Q: The target is a Tse2 ADP-ribosyltransferase toxin domain-containing protein: MEPKESVNGLKQVVLSTTLYTFGNKQSPRTPRQGKDIAVENNQVQPTQPPTGASTFADIDSAPLTGHYHRLEKNTLLPEGLDVIADGRDVGGPHSPTHHTIYPNRKMLFTEFVDKFLNSGWVYVGKKELK

The starting nanobody, numbered sequentially along its chain, is: AVQLQASGGGFVQPGGSLRLSCAASGFTFDIIMMGWFRQAPGKEREFVSAIQWDGGITYYADSVKGRFTISRDNSKNTVYLQMNSLRAEDTATYYCAAVKTVPGATARGFDYWGQGTQVTVSS

Here is the predicted structure of the unmutated complex.
Amino acid sequence: MEPKESVNGLKQVVLSTTLYTFGNKQSPRTPRQGKDIAVENNQVQPTQPPTGASTFADIDSAPLTGHYHRLEKNTLLPEGLDVIADGRDVGGPHSPTHHTIYPNRKMLFTEFVDKFLNSGWVYVGKKELK
Amino acid sequence: AVQLQASGGGFVQPGGSLRLSCAASGFTFDIIMMGWFRQAPGKEREFVSAIQWDGGITYYADSVKGRFTISRDNSKNTVYLQMNSLRAEDTATYYCAAVKTVPGATARGFDYWGQGTQVTVSS
């Protein structure tokens, strides 16, 4: 018997891998309207392919430097957030180990940002130029 | 397969307490999280609380923080939801749910659900 599912608007997921994202010492970077995710009538929604906040499973594979934060494996993401591995290492269009954290339903942009920033990120340090 | 059995619901007056239990049986060793959701008549099912299977990190919906406590008995594959200071708004069917690991997955949802147990808070 397959698991019962599909609770409208209530899908909630647990990370299978630790993820890293860039920002400043205080917090991850806020996803940008029109650059990271499209906003219409103050709302965001799922797209194909998904768009949202950029993260990496391996900080050294990221094409960025600066302050970064960690979200631990087995963390429960806030309701309404999902994640997809979309780096070139798995056939996606982004840098190796890239993951997009994205809204899995329509919500206010400010709600998406609040959920992303409050997912449990812990400051790690600063990635330097080589 | 994993089976989840929720119990402990009932009638209670506002301000009262109940303790829900959810026992997991069958193929349980790859469970990584268990939790509770609830659904009131005419409303969508909503998240209540969850606990990591290992490590014990807990999560709560804002509406229940400070009133509900989730816990786990390591020896019995069972999670508990202690519900204190109950309010009429807590009236719902409460469902236990679980997340299991899947090799190669980026993330997993609550794909395993028990039957509900009814909680009714009324004068």

A: All structures here are computed rather than measured, as is each verdict on whether binding strengthens, weakens or holds.

Q: What does T106Y/R108Y/G109E do in the binder's CDR3?

A: It is expected to help, and becomes the baseline. Y106 keeps threonine's packing against target V83 and I84 and adds A85. Y108 retains the backbone hydrogen bond to target V14 while packing along V14, L15 and S16. E109 forms a salt bridge with target K11, which glycine cannot do. Any of these gains could contribute.

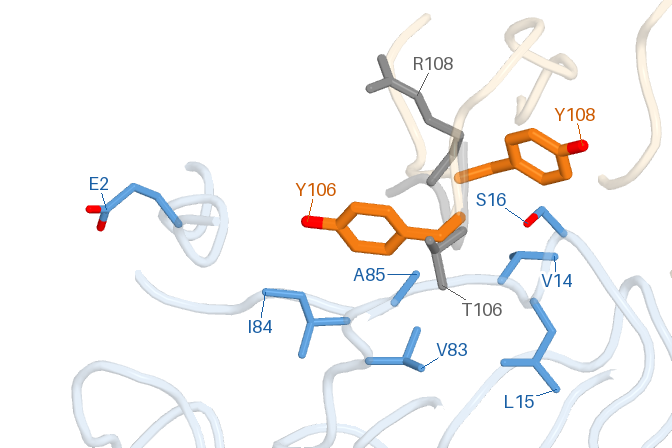
T106Y/R108Y near target V14 to S16 and V83 to A85, with old side chains gray, new ones orange and target residues blue. Each close-up shows one of several predicted models, with close polar atoms joined by dashes; only those that persist from model to model count as bonds in the text.

Q: How about Q52T in CDR2, together with E109L?

A: Predicted binding is about the same, so the baseline stays. The shorter T52 loses glutamine's hydrogen bond to the backbone of target N74. L109 gives up the salt bridge but packs against target K11 and V13, so added hydrophobic contact may offset the polar losses.

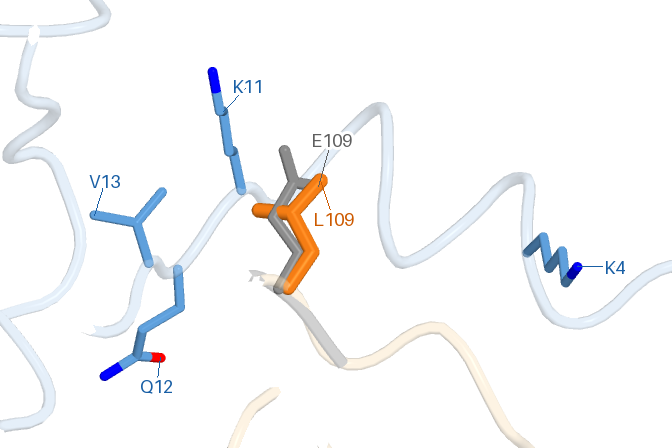
E109L beside target K11, Q12 and V13.

Q: And I57R/E109R?

A: The modelled interface improves, and both swaps carry forward. Reversing the charge at binder position 109 moves its salt bridge from target K11 to D82, and its packing to V13. In CDR2, R57 grazes target T75, S119 and G120, whereas isoleucine had no stable contact. Framework R45 also gains packing against target P3. The D82 pairing is a plausible cause, though it is not isolated.

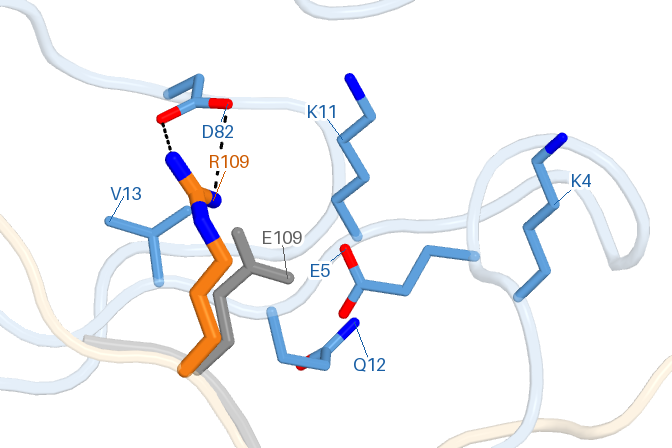
E109R with target K11, V13 and D82.

Q: What happens with Y59I/R109M?

A: This candidate is predicted to bind far worse than the baseline. In CDR2, Y59 packs against target L76 and hydrogen bonds to its backbone, and isoleucine does neither. M109 still lies against target V13 but has no charge to pair with D82. Either loss could be costly.

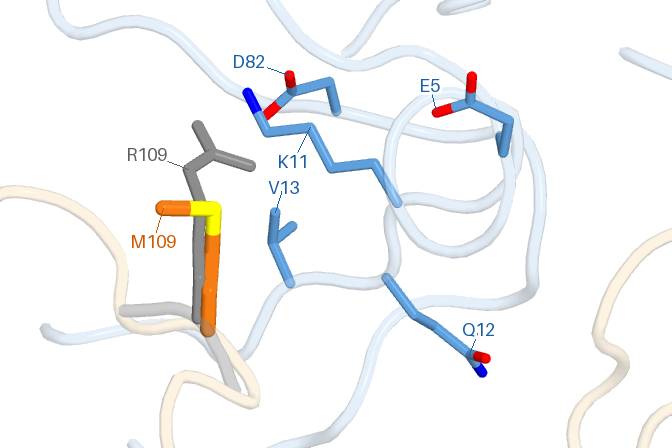
R109M near target V13 and D82.

Q: What about V99E/R109Y, both in CDR3?

A: The pair is computed to be strongly unfavorable. No reliable bound arrangement emerges, so the new contacts are unknown. Binder V99 normally rests against target V14, and a carboxylate probably suits that hydrophobic spot poorly. Tyrosine also cannot reproduce R109's salt bridge to target D82.

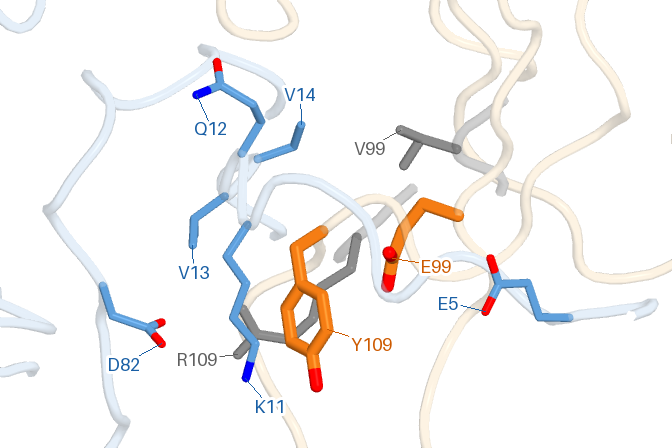
V99E/R109Y with target V13, V14 and D82.

Q: How does Y106N/Y108I fare?

A: The modelled interface deteriorates sharply. The backbone hydrogen bonds survive, but packing shrinks: N106 keeps target A85 and loses V83 and I84, while I108 keeps target V14 and loses L15 and S16. This suggests that the loop needs side-chain coverage as well as backbone bonds.

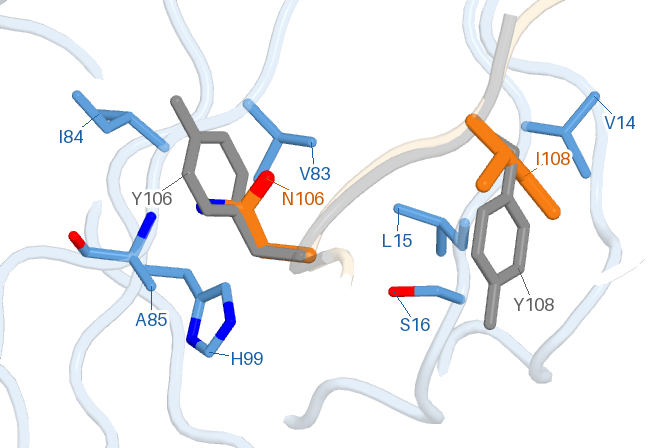
Y106N/Y108I beside target V14 to S16 and V83 to A85.

Q: What comes of A107G/Y108R/R109Y?

A: These swaps are expected to hurt considerably. Without alanine's methyl group, G107 only skims target V13 and its surroundings, and it may loosen the loop. R108 keeps the backbone bond to target V14 but none of tyrosine's packing. Y109 contacts target K11, V13 and D82, with a hydrogen bond to D82 in place of the salt bridge. Binder R45 also loses contact with target P3.

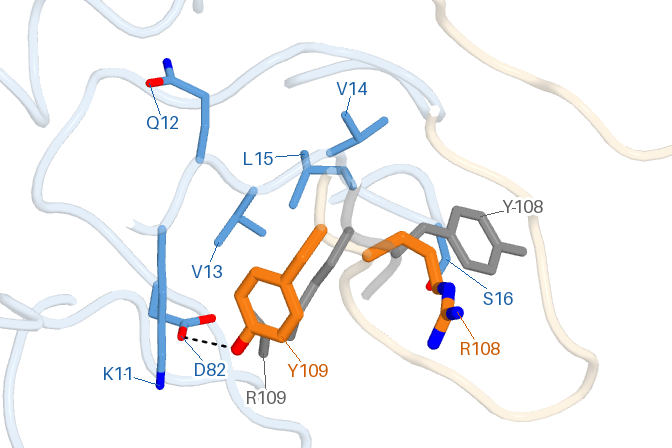
Y108R/R109Y with target K11 to S16 and D82.

Q: And Y106M/R109L/F110L?

A: Much worse binding is predicted, and the nanobody shifts on the target. M106 holds target I84 and A85 but loses V83. L109 trades target V13 and the D82 salt bridge for packing against K11. L110 gains packing and a backbone hydrogen bond with target Q12, where phenylalanine only brushed L76, and binder R45 leaves target P3. With the whole binder moving, the cost is hard to assign to one swap.

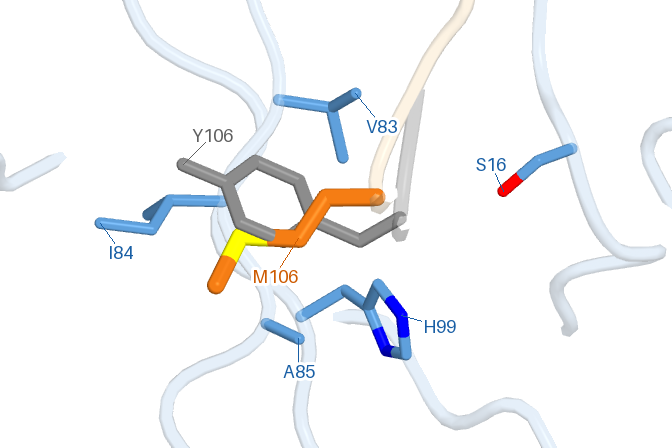
Y106M near target S16, V83, I84 and A85.

Q: What does A107R/Y108L do?

A: It is computed to be roughly neutral and is not carried forward. R107 keeps alanine's contact with target V13 and adds a salt bridge to D82 and a backbone hydrogen bond to S16. L108 keeps its backbone bond and packs against target V14 and S16, but loses L15. Framework E44 gains a hydrogen bond to target N8. The gains and the loss may cancel.

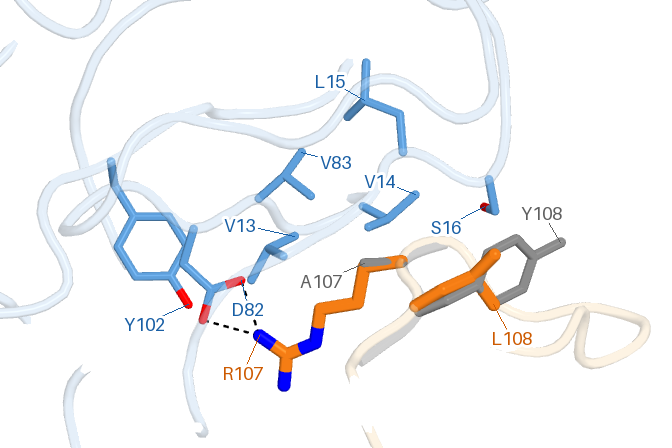
A107R/Y108L with target V13 to S16 and D82.

Q: What about M33F in CDR1, combined with Y106T?

A: The modelled interface is about as good as before, and the baseline stands. F33 adds target N74 to methionine's contacts with V14 and L76. T106 covers target V83, I84 and A85 as tyrosine does, and still bonds to S16, so a large ring seems unnecessary there. Elsewhere, binder I32 loses target N74 and binder Y108 loses target L15.

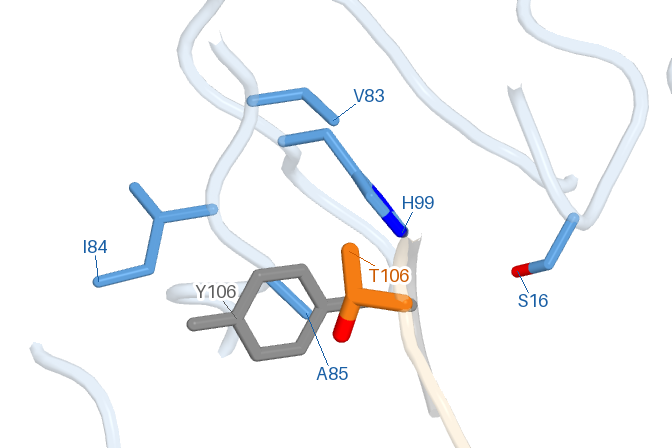
Y106T beside target S16 and V83 to A85.

Q: How does Y106L/Y108D compare?

A: It is predicted to bind much worse. L106 packs only against target A85, giving up V83 and I84. The short, charged D108 loses tyrosine's packing along target V14 to S16, and binder R45 loses target P3. As with Y106N/Y108I, the backbone bonds remain but apparently cannot make up for the lost packing.

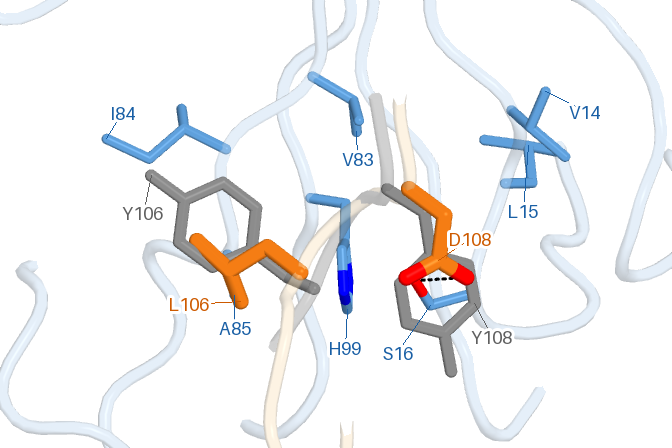
Y106L/Y108D near target V14 to S16 and V83 to A85.

Q: And Y59A/Y108L/F110M?

A: This combination is expected to hurt badly, and its placement on the target is too uncertain to read contacts from. Alanine lacks the ring and hydroxyl that Y59 offers target L76. Since Y108L is tolerated alongside A107R, and F110 touches target L76 only lightly, Y59A is the likeliest cause, though that is an inference.

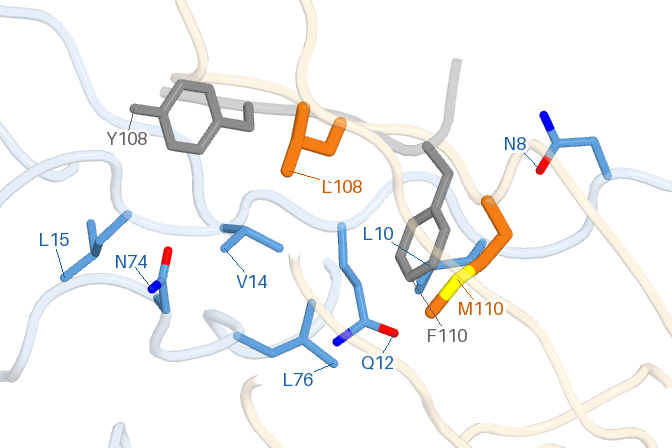
Y108L/F110M with target Q12, V14, L15 and L76.

Q: What happens with Y106T/A107R?

A: The candidate is predicted to bind better and becomes the baseline. T106 preserves the backbone bond to target S16 and the packing across V83, I84 and A85. R107 keeps target V13, adds V83 and forms a salt bridge to D82, although binder R45 loses target P3. Y106T is roughly neutral alongside M33F, which points toward the arginine, now with Y108 intact. The smaller threonine might also give it room.

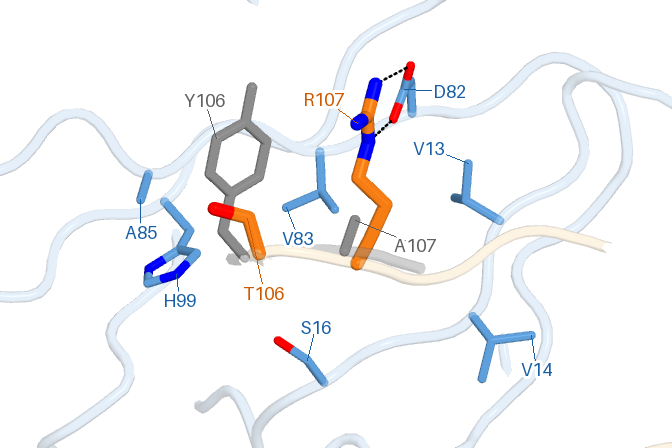
Y106T/A107R beside target V13, S16, D82, V83 and A85.

Q: From that baseline, what does Y59S/F110T do?

A: It is computed to be highly unfavorable, with no dependable model of the complex. Serine has a hydroxyl but is probably too short to reach the backbone of target L76 as Y59 does. F110T removes another aromatic ring near that leucine, so the two effects cannot be separated.

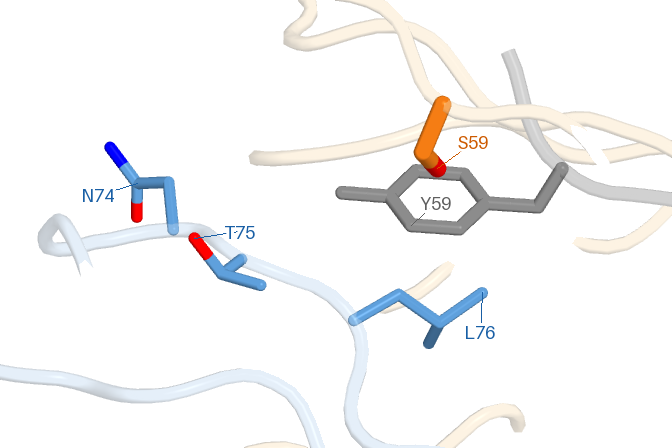
Y59S near target N74, T75 and L76.

Q: What about R57N/A105S/R107H?

A: The modelled interface deteriorates. In this baseline R57 hydrogen bonds to target T75, while the shorter asparagine finds no lasting contact. S105 keeps alanine's backbone bond to target S16. H107 still packs against target V13 and V83, but exchanges the D82 salt bridge for a hydrogen bond to the V83 backbone. A new bond from binder R109 to the backbone of target K11 apparently does not compensate.

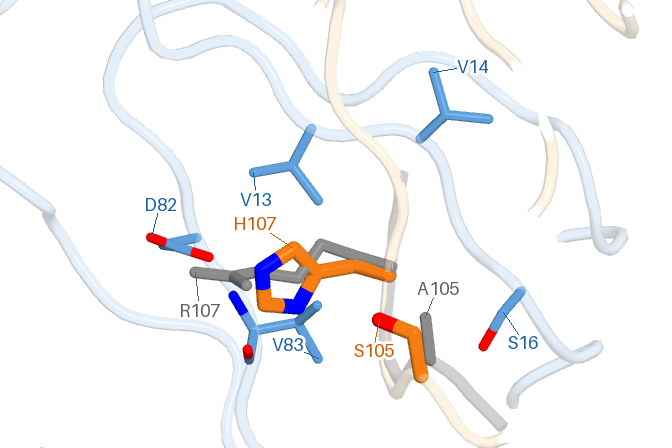
A105S/R107H with target V13, S16, D82 and V83.

Q: Which design comes out best overall?

A: The one carrying I57R/A107R/R108Y/G109R relative to the start, with position 106 back at its original threonine. It is predicted to bind far better than the starting nanobody, and its interface is modelled with confidence. Its sequence is: AVQLQASGGGFVQPGGSLRLSCAASGFTFDIIMMGWFRQAPGKEREFVSAIQWDGGRTYYADSVKGRFTISRDNSKNTVYLQMNSLRAEDTATYYCAAVKTVPGATRYRFDYWGQGTQVTVSS

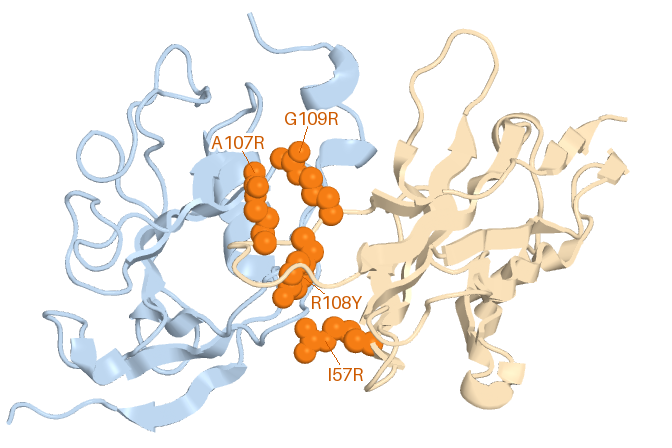
The whole final complex, with the target pale blue, the binder pale orange and side chains that differ from the start as orange spheres.

Q: So what does this target want from a binder?

A: The predictions favor a CDR3 whose backbone bonds to target V14 and S16 while its side chains cover the nearby surface. At binder position 106, threonine or tyrosine spans target V83 to A85. At 108, tyrosine covers target V14 to S16 most fully, and leucine is tolerated in one combination. Arginines at 107 and 109 supply the reach and positive charge to pair with target D82.

Elsewhere, they favor keeping binder Y59 against target L76 and the hydrophobic V99 against target V14. Binder M33 packs against both of those target residues, while Q52 and R57 hydrogen bond to target N74 and T75, respectively.

The predictions disfavor candidates with a smaller residue at binder position 59 or 110, an acid at 99, asparagine, leucine or methionine at 106, glycine or histidine at 107, or isoleucine, arginine or aspartate at 108. Every candidate combines swaps, so these preferences for single positions remain inferences.